# Side-chain edits in a minibinder against a PLAT domain-containing protein

The starting design is a 66-residue, three-helix minibinder that the calculation cannot place reliably on its target, a PLAT domain-containing protein from flowering plants (Mesangiospermae). All structures and binding outcomes here are computed predictions of the interface, with no experiment behind them.

Target sequence, possibly one domain of the protein: MTNRLFCTLTFLALYLSVAQGLFKSMQEKCVYTLYVKTGTFLTIGTNAKIGVTLTNAKGKSVRVPDLRKWGIMEHGHSYFQRGNLDVFSSRAPCVAFPLCQLNLTVSGGTLLNSWYCEYVDVTSTDPHKNCSKTIFDVKQWLVAGHLSASVDKCNRKVHSPRNGTPVAGNGVLREGGSAASESQ

Starting binder sequence: DLEEGRKLLRIYLQGSSDDNFERRFDAVEADYRAARSPGEREAILARAERIIEEAKRDAVRRLAAQ

In silico complex, binder last:
Amino acid sequence: MTNRLFCTLTFLALYLSVAQGLFKSMQEKCVYTLYVKTGTFLTIGTNAKIGVTLTNAKGKSVRVPDLRKWGIMEHGHSYFQRGNLDVFSSRAPCVAFPLCQLNLTVSGGTLLNSWYCEYVDVTSTDPHKNCSKTIFDVKQWLVAGHLSASVDKCNRKVHSPRNGTPVAGNGVLREGGSAASESQ
Amino acid sequence: DLEEGRKLLRIYLQGSSDDNFERRFDAVEADYRAARSPGEREAILARAERIIEEAKRDAVRRLAAQ
């Protein structure tokens, strides 16, 4: 009894491990390009670690804990300084477009760092040449006392059921006939 | 601009009961509206920057004491 159960569990565990490896190797990659504008008023910028999380309407995310690692500006460039328009790009697993929620975080550095983010412009491109572009007007300070900023542009209206046939016996309420909307 | 300066000031003043910074910034805004030359406006914006820098140092002291 114990030997059959042990063999079954070890086989299942091995199968799941192989399946997970094959799934990861087949995962599509998208190119994500971010243009990040730092403001000019009352700030010199920041050397703190800037994190970005981009989320779609279904709650799936692209997480970039240290956005400078995606930086594609010239060598020696100082990111997130006064007036900068910084460009970041990398490949990451695809999530369904559009990415409609942005969260910025600041970590590390000193409490004296100050950063005003004007906007984040996100372009997502999949291997099939589909693309999506979302501009997040951030217009928020990331400073001591306020170390995270969020912008939500997702349309999360209550999903209308599909048009159904009336149920016998009573009148049928037909909600608006929208299928799932494309995101903005 | 002074709108963004006010937003930043209010962030630094979170958790403070001292309204002196807010009153000083109100005076800056009033003087800015009354200014007649770019030179006057520049001097008034420098006052705004000093108020905000003082509020920043005060906020850092409060947070470091936690």

## Positions along the binder helices

Trial 1 makes E4S and L8M in binder helix 1, and the variant is predicted to bind worse than the starting design. An acidic side chain becomes a short hydroxyl, and a branched hydrophobic one becomes a flexible thioether. Neither design has a dependable position on the target, so contacts cannot explain the difference. The edits are dropped.

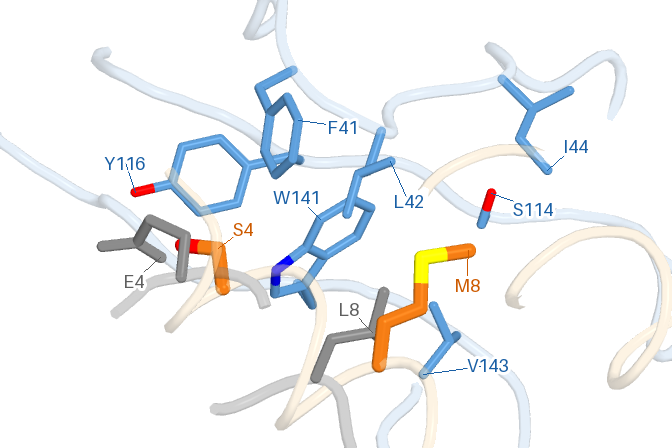
E4S and L8M are shown with old side chains in gray, new ones in orange, and target residues including Phe41, Tyr116 and Trp141 in blue. Throughout, dashed lines are the polar contacts of just the one model drawn; a bond that most other predictions lack is treated as absent in the text.

Trial 2 makes I52V and A59Y in helix 3, a pair strongly favored by the calculation. The binder now takes up a defined position. Its Val52, one carbon smaller than isoleucine, rests against target Phe41 and Leu42, a hydrophobic stretch of loop well suited to a compact nonpolar side chain. Binder Tyr59 reaches much farther than alanine could and hydrogen-bonds to the backbone of target Ala144. Holding separate loops may be what settles the binder, although the share of each edit is unknown. Both are carried forward.

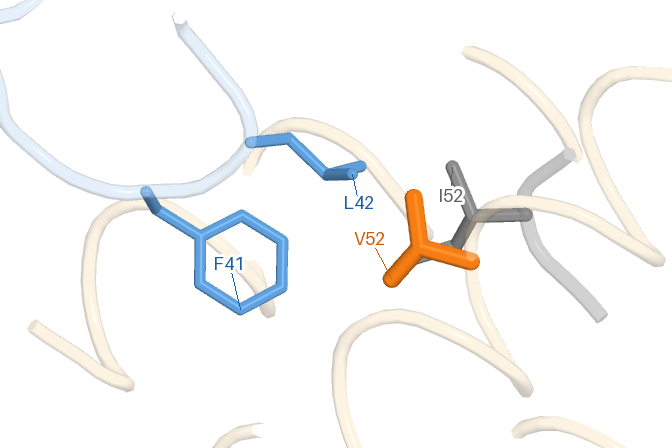
I52V is shown with target Phe41 and Leu42.

Trial 3 introduces E4I and K7M, and the result is predicted to bind far worse than the best design so far. Binder Glu4 lies against target Gly39, Phe41 and Tyr116 and hydrogen-bonds to the backbone of target Thr40 and Phe41, while its own backbone bonds to target Trp141. Binder Lys7 donates hydrogen bonds to target Tyr116 and the backbone of target Lys139. The nonpolar replacements cannot reproduce these side-chain bonds, which may be why the variant has no reliable placement. Glu4 and Lys7 stay.

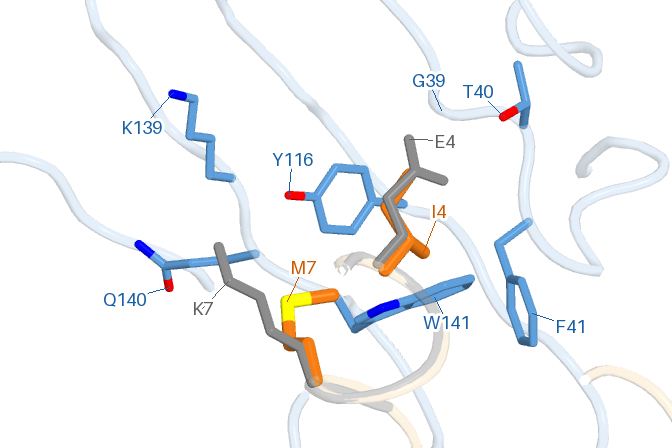
E4I and K7M are overlaid on the earlier design's pose, with target residues including Thr40, Phe41, Tyr116 and Lys139.

In trial 4, V28A in helix 2 and L45K in helix 3 give a design that is predicted to bind better. Binder position 28 makes no lasting contact with the target as either residue, and neither does Leu45. The new Lys45 lies against target Phe41 and hydrogen-bonds to target Thr40, a dual role that suits a hydrocarbon chain ending in an amine. Binder Glu49 also gains a hydrogen bond to the backbone of target Leu42. These additions plausibly outweigh the cost of bringing a positive charge near target Arg82. Both edits are kept.

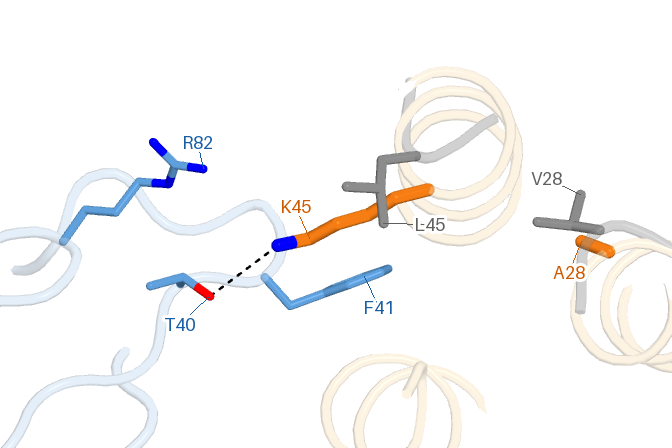
L45K and V28A are shown with target Thr40, Phe41 and Arg82.

## Contacts around target Trp141, Ala144 and Leu42

Trial 5 combines L8F and I11G and is strongly disfavored by the calculation. In the best design so far, binder Leu8 and Ile11 both press against target Trp141, and Ile11 also meets target His146. After the edits, the complex is no longer well defined. Phenylalanine may be too bulky beside the tryptophan, while glycine removes a packing surface and tends to destabilize a helix. Either could account for the loss, and neither is retained.

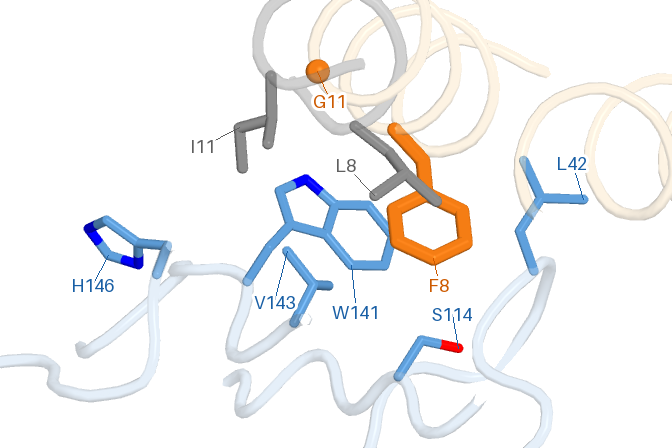
L8F and I11G are shown with target residues including Trp141, Val143 and His146.

Trial 6, with E49V and Y59L, yields a variant predicted to bind far worse. Binder Val49 still touches target Phe41 but gives up the packing and backbone hydrogen bond that glutamate makes with target Leu42. Binder Leu59 lacks tyrosine's reach and hydroxyl, and it loses the bond to target Ala144 without finding another steady partner. Elsewhere, binder Gln14, Glu53 and Val60 lose their contacts with target His146, Leu42 and Leu112, respectively. This spread suggests that bonds to the target backbone help align the whole interface. The edits are discarded.

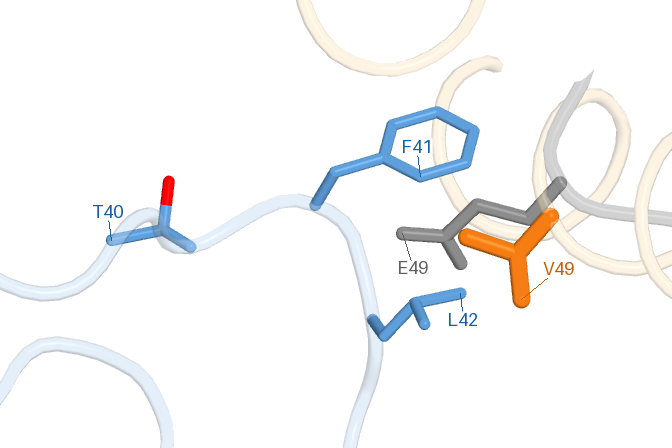
E49V is shown with target Thr40, Phe41 and Leu42.

Trial 7 applies E4L, I11M and L63F, which the calculation disfavors by a wide margin. Leucine approaches glutamate in size but cannot accept hydrogen bonds from the backbone of target Thr40 and Phe41. The other edits reshape hydrophobic contacts, those of binder Ile11 with target Trp141 and His146 and of binder Leu63 with target Ala144. The variant cannot be positioned with confidence and is set aside. The missing carboxylate is a plausible cause, but the trial does not isolate it.

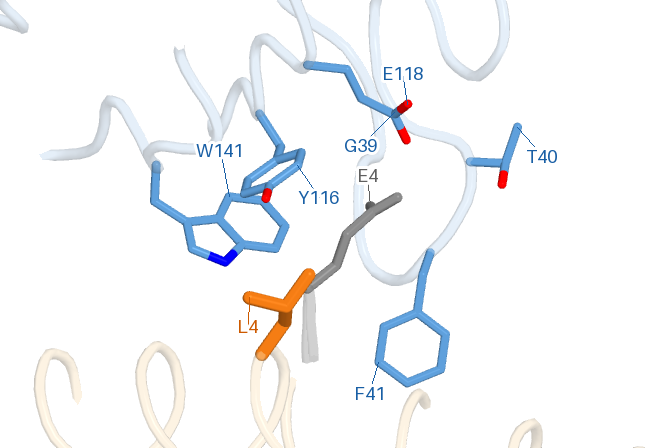
E4L is shown with target residues including Gly39, Thr40, Phe41 and Tyr116.

Trial 8 introduces R10P, D19P and E53K, and the design is predicted to bind better. Binder positions 10 and 19 have no persistent target contact before or after, and Lys53 leans on target Leu42 as Glu53 does in the preceding design. The differences appear elsewhere: binder Tyr12 now meets target Val143, and binder Glu4 is no longer close to the like charge of target Glu118. Proline restricts the backbone and can bend a helix, so a small repositioning is possible, but the contacts at the edited sites do not explain the gain. All three edits are carried forward.

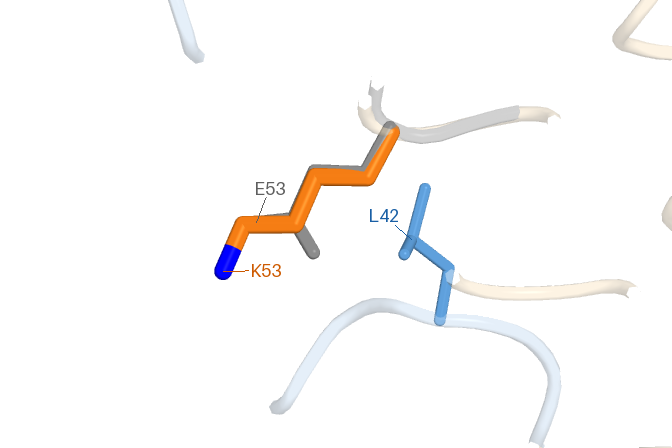
E53K is shown with target Leu42.

## The target loop from Gly39 to Leu42

Trial 9 pairs A48I with K53M, and predicted binding is far worse than for the best design so far. Binder Ile48 contacts target Phe41 as alanine does, whereas Met53 only grazes target Leu42. Binder Gln14, Lys45 and Glu49 lose their hydrogen bonds to the target, and binder Glu4 is again near target Glu118. A new contact between binder Leu63 and target Leu111 evidently does not compensate. Extra bulk at position 48 may displace the helix from the loop, though the methionine could also contribute. Neither edit is kept.

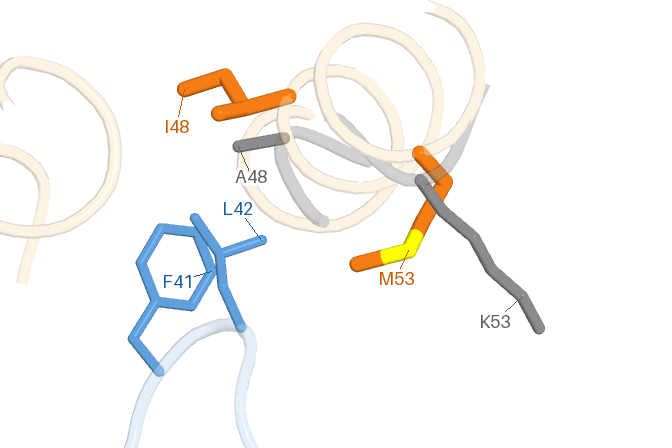
K53M and A48I are shown with target Phe41 and Leu42.

Trial 10 makes K45L and Y59A and is heavily disfavored. Both edits restore starting residues. They remove the amine that bonds to target Thr40 and the hydroxyl that bonds to the backbone of target Ala144, and the binder no longer has a dependable placement. This fits the idea that Lys45 and Tyr59 secure distant parts of helix 3, without showing which matters more. Both residues stay.

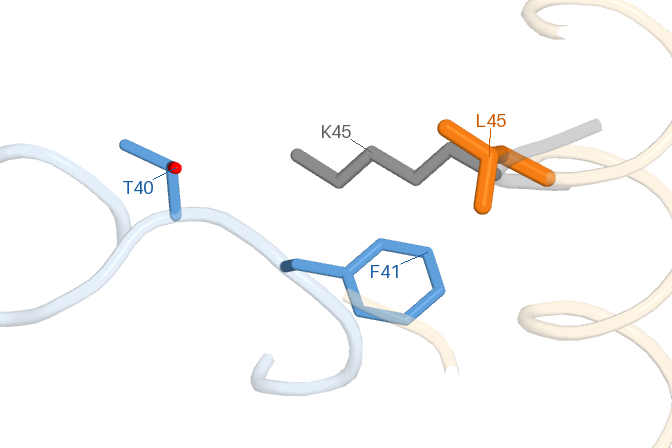
K45L is shown with target Thr40 and Phe41.

In trial 11, the variant carrying E4A, Q14A and E49N is predicted to bind far worse. Binder Ala4 sits among target Phe41, Tyr116 and Trp141 and keeps its backbone bond to the tryptophan, but the bonds to the backbone of target Thr40 and Phe41 are gone. Binder Ala14 cannot bond to target His146, and the shorter Asn49 touches target Leu42 without bonding to its backbone. Binder Lys45 also loses its bond to target Thr40, while binder Val52 shifts from target Phe41 to Leu42 and binder Leu2 moves against Phe41. Much packing survives, which suggests that it cannot replace the polar contacts. The edits are dropped.

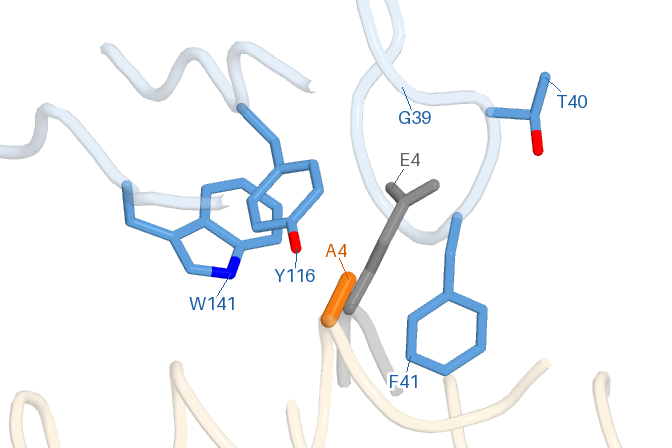
E4A is shown with target Gly39, Thr40, Phe41, Tyr116 and Trp141.

Trial 12 tests K45L, E49R and L63Q, a combination the calculation strongly disfavors. Binder Leu45 has no steady hold on the target. Arg49 keeps contact with target Phe41, but it loses target Leu42 and puts a positive charge near target Arg82, where repulsion is likely. The polar Gln63 leaves target Ala144 and only brushes target Leu111. The hydrogen bonds from binder Gln14 and Tyr59 also disappear, and binder Ile11 replaces Tyr12 against target Val143. The best design so far is unchanged.

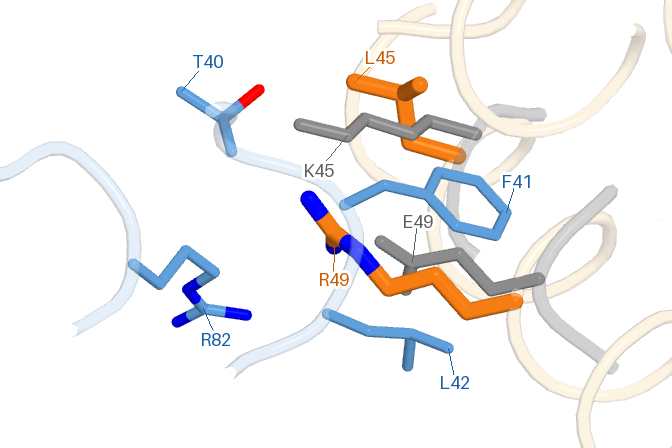
E49R and K45L are shown with target Thr40, Phe41, Leu42 and Arg82.

## The target-facing sides of helices 1 and 3

Trial 13 makes I11S and Y12Q, and the design is predicted to bind much worse. Before the edits, binder Ile11 rests on target His146 and binder Tyr12 on target Val143. Serine and glutamine offer less nonpolar surface to the histidine ring and the valine methyl groups. That may explain why no reliable arrangement of the complex emerges, and the edits are not retained.

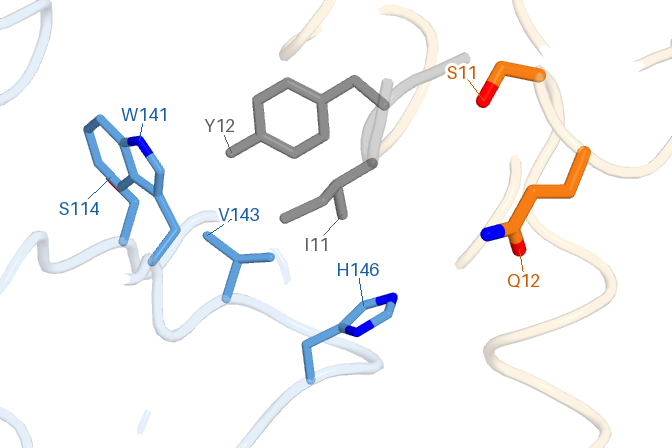
I11S and Y12Q are overlaid on the earlier design's pose, with target Ser114, Trp141, Val143 and His146.

Trial 14 combines G5A with V52I and is disfavored by a large margin. Each edit adds just one carbon. Binder Ala5 packs against target Phe41, which glycine only skims, while Ile52 contacts target Leu42 in place of Phe41. Binder Leu2 gains contact with target Phe41, but binder Glu4 loses its packing on target Gly39 and its bond to target Thr40, and it lies near target Glu118 again. Space around the phenylalanine appears tight. This agrees with trial 2, although position 52 never changes alone. Gly5 and Val52 stay.

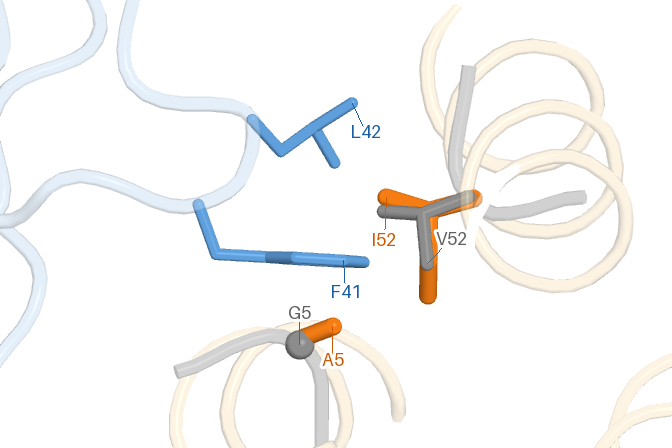
V52I and G5A are shown with target Phe41 and Leu42.

With K7Q, A48G and A64L, the variant of trial 15 is predicted to bind far worse. Glutamine is shorter than binder Lys7, which lies along target Lys139 and bonds to its backbone. Gly48 removes the methyl group that meets target Phe41 and may loosen helix 3, and Leu64 adds bulk where alanine scarcely reaches target Leu111. The variant has no trustworthy placement from which to tell these effects apart, and it is discarded.

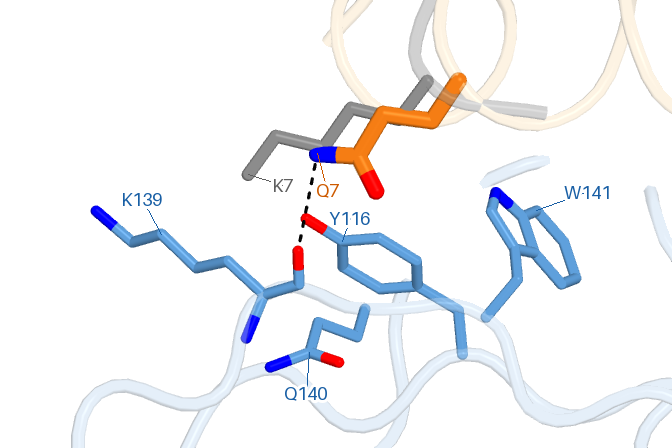
K7Q is shown with target Tyr116, Lys139, Gln140 and Trp141.

Trial 16 introduces K7E and V60E, and the calculation strongly disfavors the pair. A glutamate near target Lys139 might seem attractive, but binder Lys7 bonds to that residue's backbone as a donor, a role a carboxylate cannot fill. Binder Val60 sits against target Leu111 and Leu112, where burying a charge is likely to be costly. Either change could explain why the binder loses its defined position, and neither is kept.

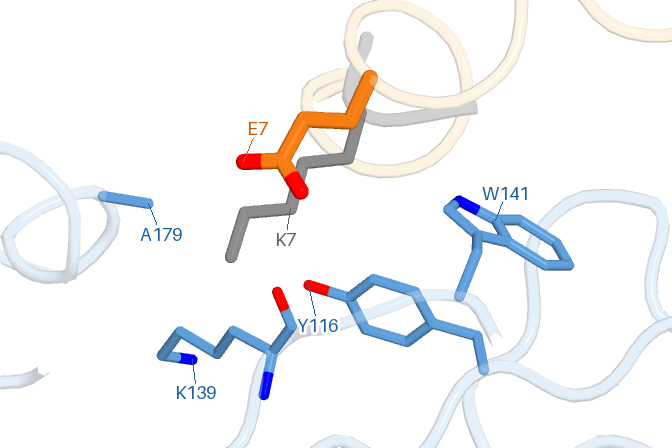
K7E is shown with target residues including Tyr116, Lys139 and Trp141.

## The interface as a whole

The best design overall comes from trial 8 and carries R10P, D19P, V28A, L45K, I52V, E53K and A59Y. Its interface is modelled with confidence, and it is predicted to bind far better than the starting design.

Final binder sequence: DLEEGRKLLPIYLQGSSDPNFERRFDAAEADYRAARSPGEREAIKARAERIVKEAKRDYVRRLAAQ

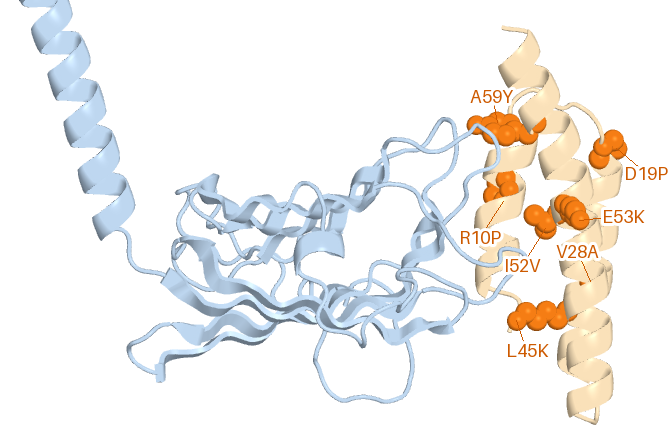
The final complex is shown with the target in pale blue, the binder in pale orange and the side chains that differ from the start as orange spheres.

The predictions favor a binder that covers the target's hydrophobic loops while hydrogen-bonding to their backbone. Because every trial changes several residues, the preferences at single positions are inferences. Around target Thr40, Phe41 and Leu42, the favored design uses long polar side chains that both pack and bond: Glu4, Lys45 and Glu49. Its Gly5, Ala48 and Val52 stay compact beside the phenylalanine, and its Lys53 covers the leucine.

Along target Lys139 to His146, the predictions favor hydrogen-bonding side chains with sufficient reach at binder Lys7, Gln14 and Tyr59, together with hydrophobic surface from binder Leu8, Ile11, Tyr12 and Leu63. Target Leu111 and Leu112 are met by the nonpolar binder Val60, with binder Lys56 bonding to the Leu112 backbone.

The predictions disfavor trading these hydrogen bonds for hydrophobic contact alone, adding bulk beside target Phe41, and stripping nonpolar surface from helix 1. They also argue against reversing the charge at binder position 7 or 49, or placing a charge at position 60.